User: A tryptophan sits in a long target loop, near a phenylalanine and a histidine, beside a stretch rich in arginine and lysine. The target is a DNA-binding, helix-turn-helix domain protein from metagenomes, possibly one domain of it, and the binder is a 65-residue minibinder.

Target: MTDEVKITRQRGGNHHPLSVRLFILEHLESVGEDYIASMHRAFKDALDRVALEKGRRRRYHKPRYHSFEVKVNMLAREGLVEFTGREEESDRHQFDNWPVKPLRRYYRLK

Starting binder: SAELDRRFRALEERFPDARQYFKEDADGRLTYTERDLVDAYREFGEEFTREEAELVREAWRELSQ

What kind of evidence is there?

Expert: Nothing here is measured; every structure and every effect on binding is computed. Swaps are always in the binder, and each trial is compared with the parent, the best design so far.

User: Start with Tyr21Ile + Glu43Ile + Phe44Val + Ala53Ile. Tyr21 lies against the target's Arg64, and Ala53 against its His93 and Phe95. On helix 3, Glu43 contacts target His40 and Tyr65 and forms a salt bridge with Lys44, which binder Phe44 only grazes. These swaps would impair recognition. True?

Expert: True, predicted recognition is severely impaired, and no reliable bound arrangement emerges. Losing the salt bridge may contribute, but the swaps can't be judged separately.

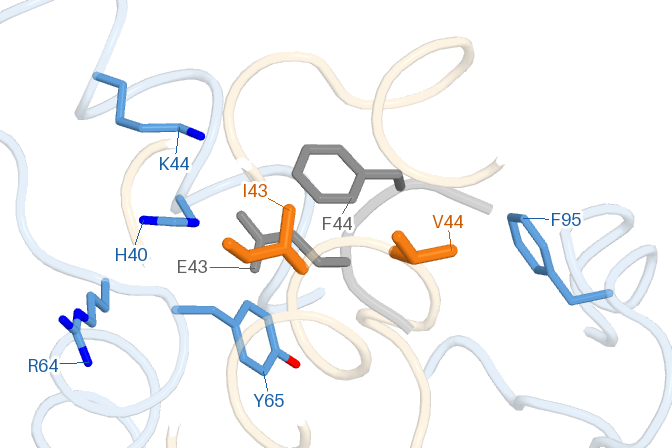
Glu43Ile + Phe44Val near target His40, Lys44 and Tyr65, with old side chains gray, new ones orange and target residues blue. These views use one predicted model apiece and draw its polar contacts as dashes; some don't hold up in repeat predictions, and the text doesn't count them.

User: Any binding benefit from Glu43Phe alone? The glutamate also hydrogen-bonds to the backbone of target Tyr65.

Expert: None. It's a large predicted liability, leaving the binder's placement uncertain. A ring apparently can't replace a carboxylate that pairs with target Lys44 and accepts a hydrogen bond.

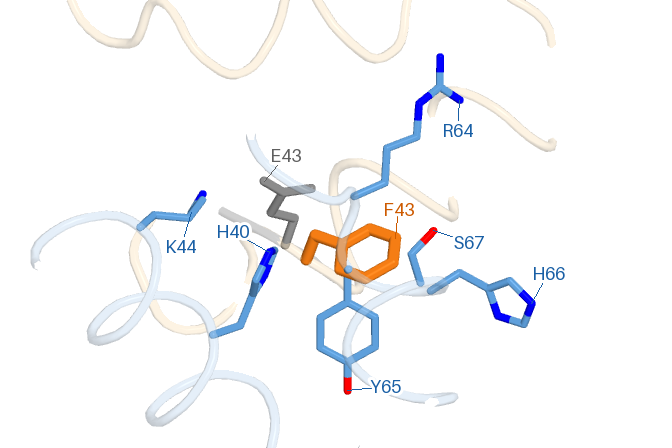
Glu43Phe laid onto the parent's pose, near target His40, Lys44 and Tyr65.

User: Asp5, on helix 1, has no stable target contact, and Gly45, on helix 3, just brushes target His93. Rate Asp5Thr + Gly45Trp: helps, hurts, or neutral?

Expert: Helps, in the prediction, so this becomes the parent. Trp45 rests against target Ser90, Arg92 and Pro102, and binder Arg57 reaches Asp96 and Trp98, though some contacts with that loop lapse. Thr5 stays off the interface. An indole covering surface that glycine leaves bare is the likelier cause, but neither swap is isolated.

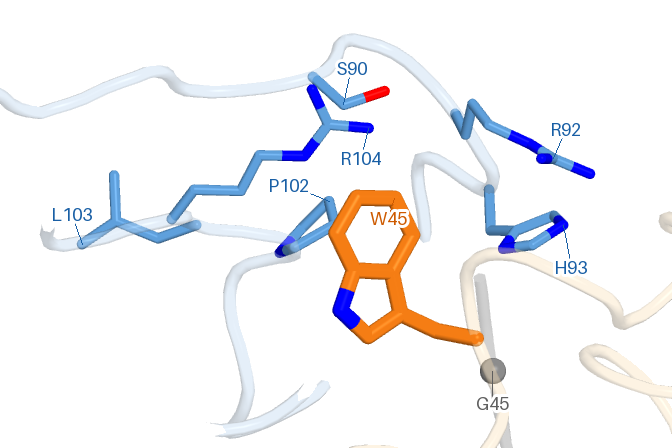
Gly45Trp with target Ser90, Arg92 and Pro102.

User: Gln20, on helix 2, hydrogen-bonds with target Lys62 and Arg64. Glu46, on helix 3, hydrogen-bonds to target Tyr35 and forms salt bridges with Arg41 and Arg104. Tell me what Gln20Ser + Glu46Met does to affinity.

Expert: Lowers predicted affinity sharply, with no dependable docking. Methionine offers those arginines no countercharge, a plausible cause, though the shorter serine may also matter.

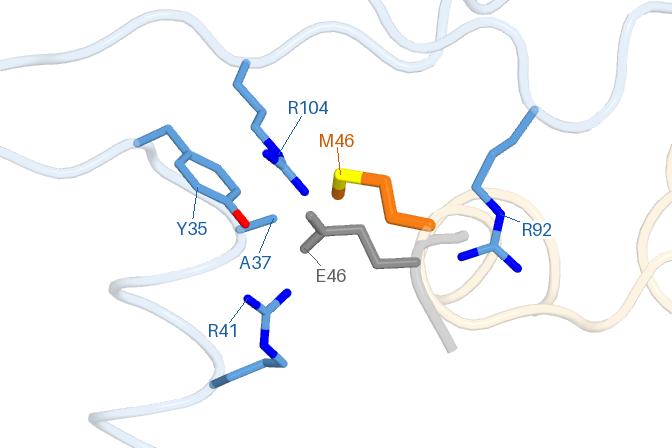
Glu46Met laid onto the parent's pose, near target Tyr35, Arg41 and Arg104.

User: Glu54, on helix 4, leans on target Phe95. Glu54Ile would impair recognition. True?

Expert: Not true; predicted recognition stays about steady, and the parent stands. Isoleucine touches the same ring, and binder Val56 regains contact with target Trp98. Either side chain probably supplies enough carbon surface for Phe95.

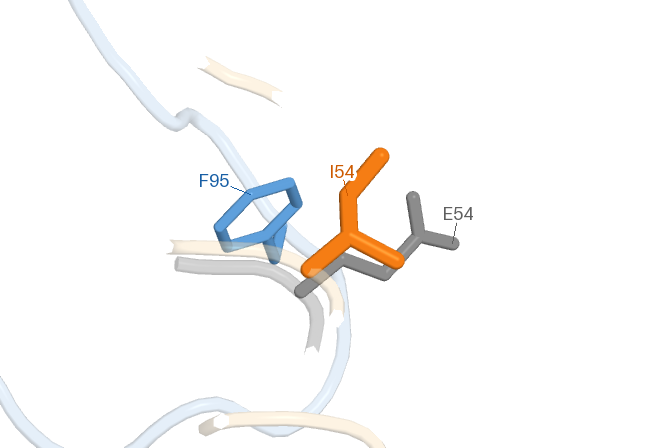
Glu54Ile beside target Phe95.

User: Any binding benefit from Phe44Trp, where helix 3 only skims target Lys44?

Expert: No real benefit or harm is predicted, so the swap is dropped. Tryptophan hardly reaches the lysine either, suggesting the extra bulk has little to cover. Binder Val56 picks up target Trp98, while binder Asp17 loses its salt bridge to Lys44.

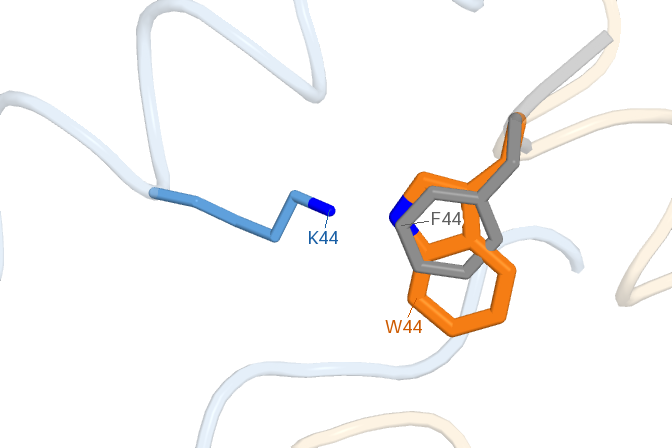
Phe44Trp beside target Lys44.

User: Binder Tyr41, on helix 3, hydrogen-bonds to target His93 and nestles against Trp98 and Val100, while Glu46 pairs with the target's arginines. Rate Tyr41Glu + Glu46Leu.

Expert: Hurts badly in the model, which finds no convincing complex. The pair puts charge by a nonpolar patch and a nonpolar group by charges; either mismatch could be responsible.

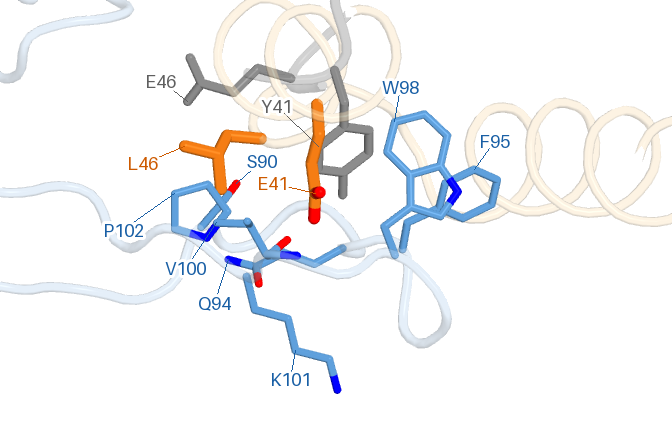
Glu46Leu + Tyr41Glu with target Trp98, Val100 and Pro102.

User: Tell me what Asp39Tyr + Tyr41Val + Glu46Tyr + Glu54Tyr does to affinity. Asp39, on helix 3, lightly touches target Tyr65 and His66; the others face its Trp98, arginine pair and Phe95, respectively.

Expert: Lowers it greatly, by prediction, and the binding mode is unresolved. Valine covers less than a ring, and removing three acids probably weakens attraction to this basic site. No single swap can be blamed.

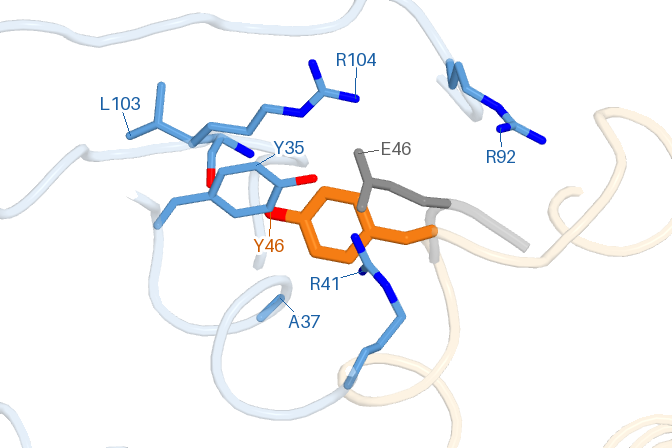
Glu46Tyr laid onto the parent's pose, near target Tyr35, Arg41 and Arg104.

User: Gln20Asn + Tyr41Glu shortens the side chain by target Lys62 and Arg64 and replaces the ring by Trp98 and Val100. It would impair recognition. True?

Expert: True, modelled recognition is heavily impaired, without a trustworthy pose. Glu46 is intact this time, which adds suspicion to losing the Tyr41 ring, although Asn20 may share the blame.

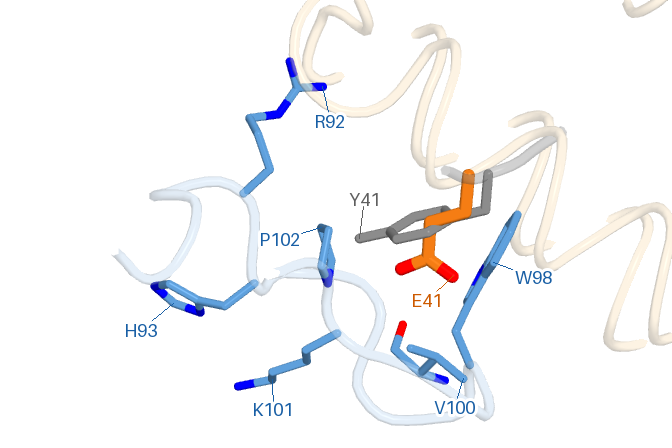
Tyr41Glu with target His93, Trp98 and Val100.

User: Any binding benefit from Gln20Ser + Asp39Glu + Tyr41Gln + Glu43His? In order, the old residues meet the target at Arg64, faintly at His66, at Trp98 and at Lys44.

Expert: None. It's a major computed liability, with no settled placement. Glu43His removes the acid facing Lys44 and Tyr41Gln removes the ring, so there are several plausible causes.

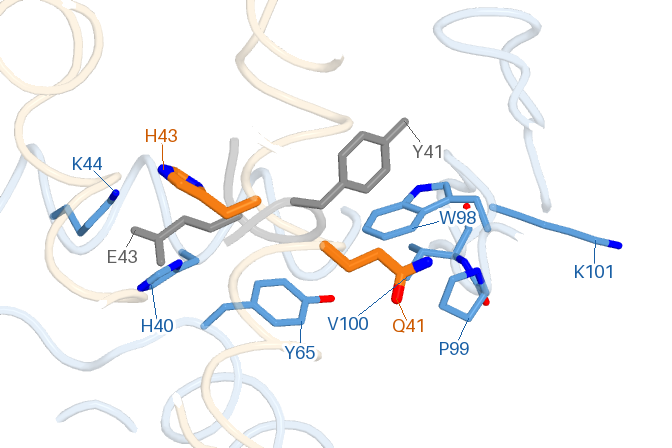
Tyr41Gln + Glu43His laid onto the parent's pose, near target Lys44, Tyr65 and Trp98.

User: Tyr21, on helix 2, lies along target Arg64 and hydrogen-bonds to the Tyr65 backbone. Arg57, on helix 4, contacts target Phe95, Trp98 and the Asp96 backbone. Rate Tyr21Gln + Arg57Lys.

Expert: Hurts greatly in the prediction, and the interface can't be placed reliably. Each swap removes a flat group suited to stacking, a ring or a guanidinium, so both could contribute.

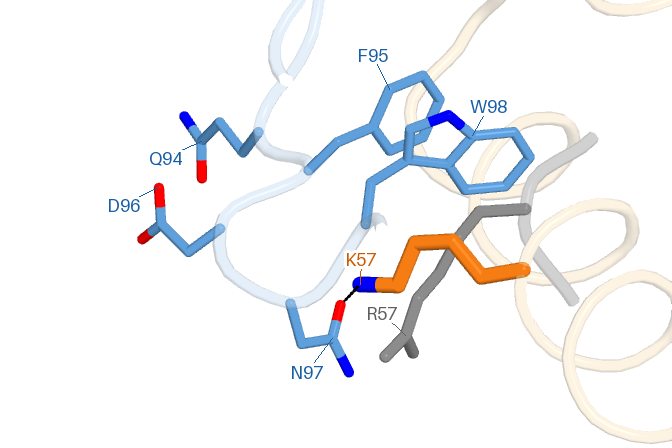
Arg57Lys with target Phe95, Asp96 and Trp98.

User: Tell me what Tyr21Trp + Asp39Tyr + Glu43Arg + Glu46Met does to affinity. Tyr21 and Asp39 lie near target Tyr65, and the glutamates pair with its Lys44, Arg41 and Arg104.

Expert: Lowers expected affinity steeply, with no credible docking. Acids disappear and an arginine arrives where target Lys44 may repel it, though the larger rings could also interfere.

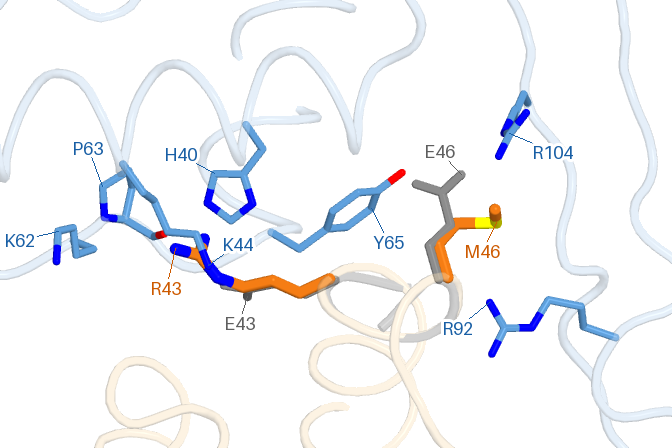
Glu46Met + Glu43Arg laid onto the parent's pose, near target Lys44, Arg92 and Arg104.

User: Gln20His + Arg57Gly changes the residues facing target Lys62 and Arg64 on one side, and Phe95, Asp96 and Trp98 on the other. It would impair recognition. True?

Expert: True, predicted recognition is impaired, though a pose survives. His20 touches Lys62 and Arg64 without glutamine's hydrogen bonds, and Gly57 scarcely reaches Phe95. Binder Asp17 also loses its Lys62 salt bridge. Glycine's missing side chain and poor helix propensity are plausible, unisolated causes.

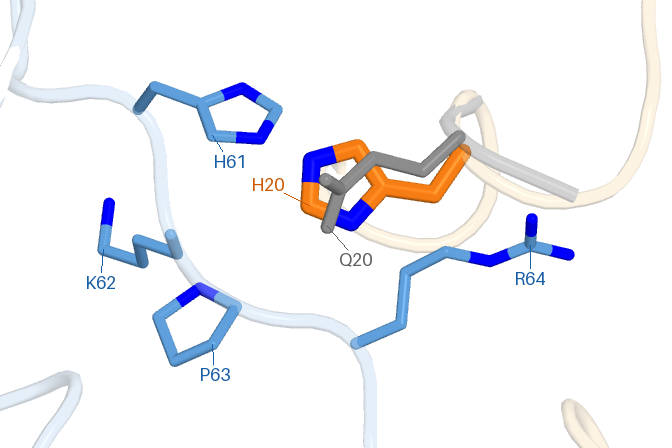
Gln20His with target Lys62, Pro63 and Arg64.

User: In the binder loop after helix 3, Phe48 makes backbone hydrogen bonds to target Arg92 and His93, and Thr49 grazes His93. Any binding benefit from Phe48His + Thr49Asn?

Expert: None. It's a severe predicted liability, and the bound position is unclear. The contacts don't explain this well, since backbone groups remain; perhaps the old side chains shape the loop.

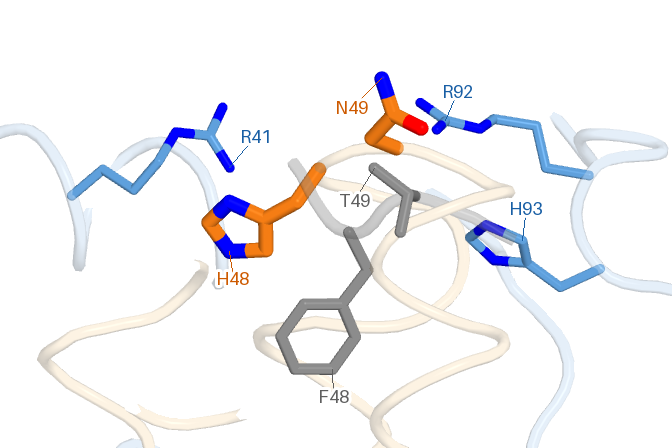
Phe48His + Thr49Asn laid onto the parent's pose, near target Arg41, Arg92 and His93.

User: Rate Phe48Ala + Arg57Lys, which changes that same backbone-bonding residue and the arginine by target Phe95, Asp96 and Trp98.

Expert: Hurts, according to the model. Ala48 loses the hydrogen bonds and only skims Arg92, while Lys57 keeps just Phe95. Both probably loosen the hold on the target loop. Since Lys57 still permits a pose here, Tyr21Gln likely contributed to the earlier collapse.

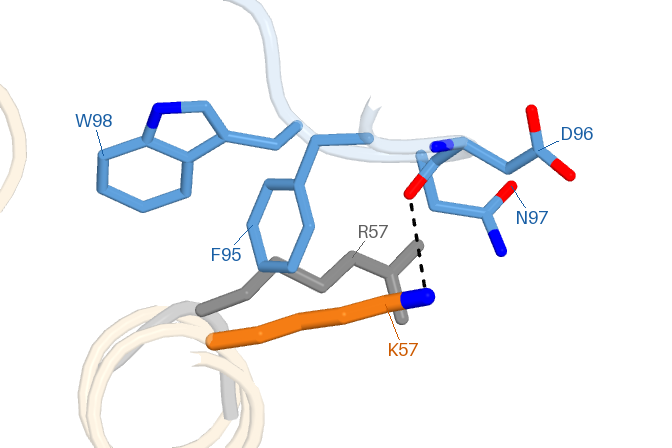
Arg57Lys with target Phe95, Asp96 and Trp98.

User: Binder Arg35, on helix 3, hydrogen-bonds to target His66. Tell me what Arg35Ser does to affinity.

Expert: Raises predicted affinity, making this the parent. Serine has no lasting target contact; binder Glu43 loses its hydrogen bond to Tyr65, and Val56 gains target Trp98. Those shifts don't clearly explain the gain. Shedding positive charge near a basic target may outweigh the lost bonds.

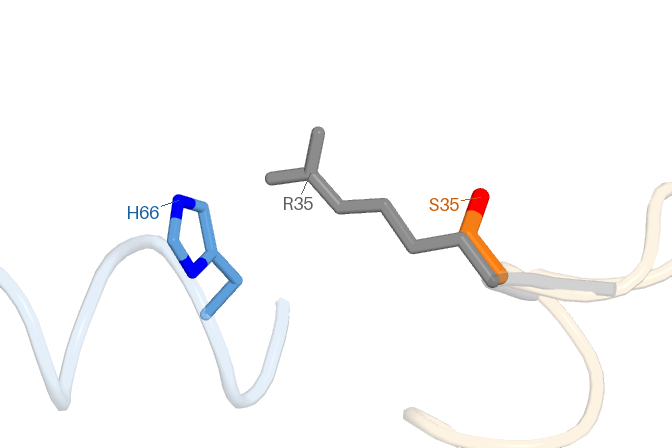
Arg35Ser beside target His66.

User: Glu47, ending helix 3, brushes target Arg41 and Arg92, and Thr49 brushes its His93. Glu47Lys + Thr49Pro would impair recognition. True?

Expert: True, computed recognition falls drastically, and no pose is convincing. Lysine may repel the arginines, and proline may distort the binder's loop.

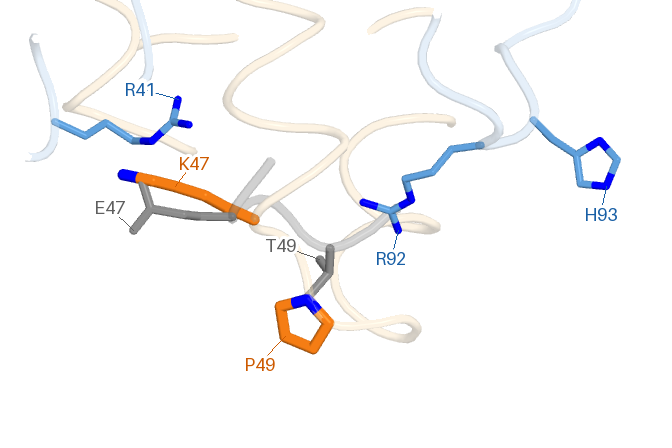
Glu47Lys + Thr49Pro laid onto the parent's pose, near target Arg41, Arg92 and His93.

User: Any binding benefit from Gln20Ile + Val38Ile + Ala40Leu + Trp60Tyr? Gln20 now simply rests on target Arg64. On helix 3, Val38 meets target Val100 and Ala40 has no steady partner. Trp60, on helix 4, covers target Asn97, Trp98 and Pro99.

Expert: Yes, a predicted benefit, and all four enter the parent. Ile20 and Ile38 keep the same partners, Leu40 has none, and Tyr60 retains Trp98 and Pro99. Binder Asp39 now settles against target Tyr65. Snugger nonpolar packing is plausible, but no swap earns individual credit.

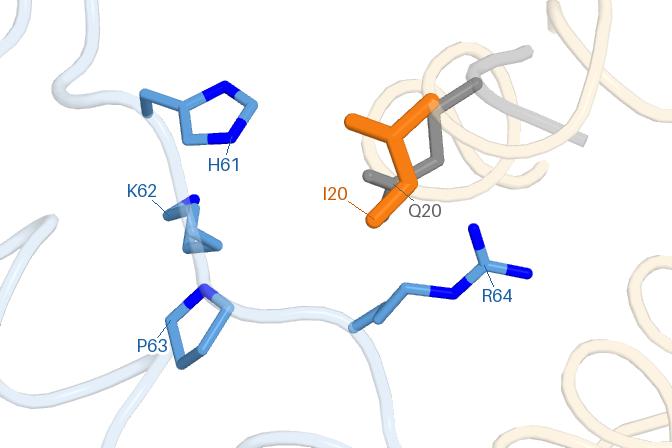
Gln20Ile with target Lys62, Pro63 and Arg64.

User: Rate Ile20Met + Ile38Val + Trp45Ile + Ser64Asn. The isoleucines touch target Arg64 and Val100, Trp45 covers its Ser90, Arg92 and Pro102, and binder Ser64, on helix 4, has no regular partner.

Expert: Hurts, as modelled, so the parent stays. Met20 spreads across target Lys62, Pro63 and Arg64, Val38 keeps Val100, and Asn64 stays unengaged. Ile45 trades tryptophan's partners for His93, while binder Asp17 and Asp39 lose salt bridges to Lys44 and Arg64. Losing the indole's coverage probably matters, though it isn't isolated.

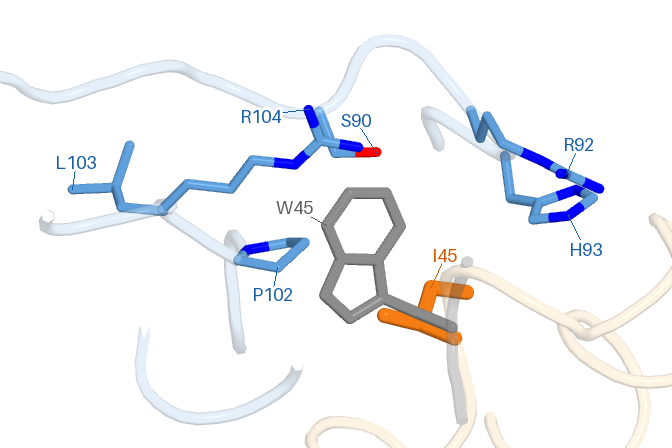
Trp45Ile with target Ser90, Arg92, His93 and Pro102.

User: Which design is best overall?

Expert: The one carrying Asp5Thr + Gln20Ile + Arg35Ser + Val38Ile + Ala40Leu + Gly45Trp + Trp60Tyr. It is predicted to bind far better than the start, with a confidently modelled interface.

Final binder: SAELTRRFRALEERFPDARIYFKEDADGRLTYTESDLIDLYREFWEEFTREEAELVREAYRELSQ

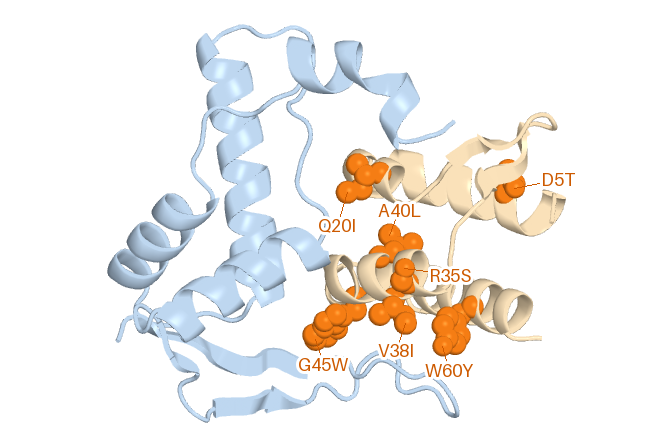
The final complex, target pale blue and binder pale orange, with side chains that differ from the start as orange spheres.

User: What does this target want from a binder?

Expert: The predictions favor acids facing its basic residues: binder Glu43 at target Lys44, Glu46 at Arg41 and Arg104, Asp17 at Lys44, Arg59 and Lys62, and Asp36 and Asp39 at Arg64. Among these, only Glu43 is changed on its own.

They also favor broad side chains against the target's long loop: binder Tyr41 at Trp98 and Val100, Trp45 at Ser90, Arg92 and Pro102, Arg57 at Phe95 and Trp98, and Tyr60 at Trp98 and Pro99. Binder Ile20 and Tyr21 supply nonpolar surface along target Arg64, and Ile38 does so at Val100. Binder position 35 does better with serine than arginine, while 44 and 54 each tolerate a nonpolar swap.

The predictions disfavor removing the acids at binder positions 43 and 46, replacing the tyrosines at 21 and 41, shrinking Trp45 or Arg57, disturbing the loop at Phe48 and Thr49, and placing positive charge at 43 or 47. Most of those warnings come from combined swaps, so they are less certain for any single position.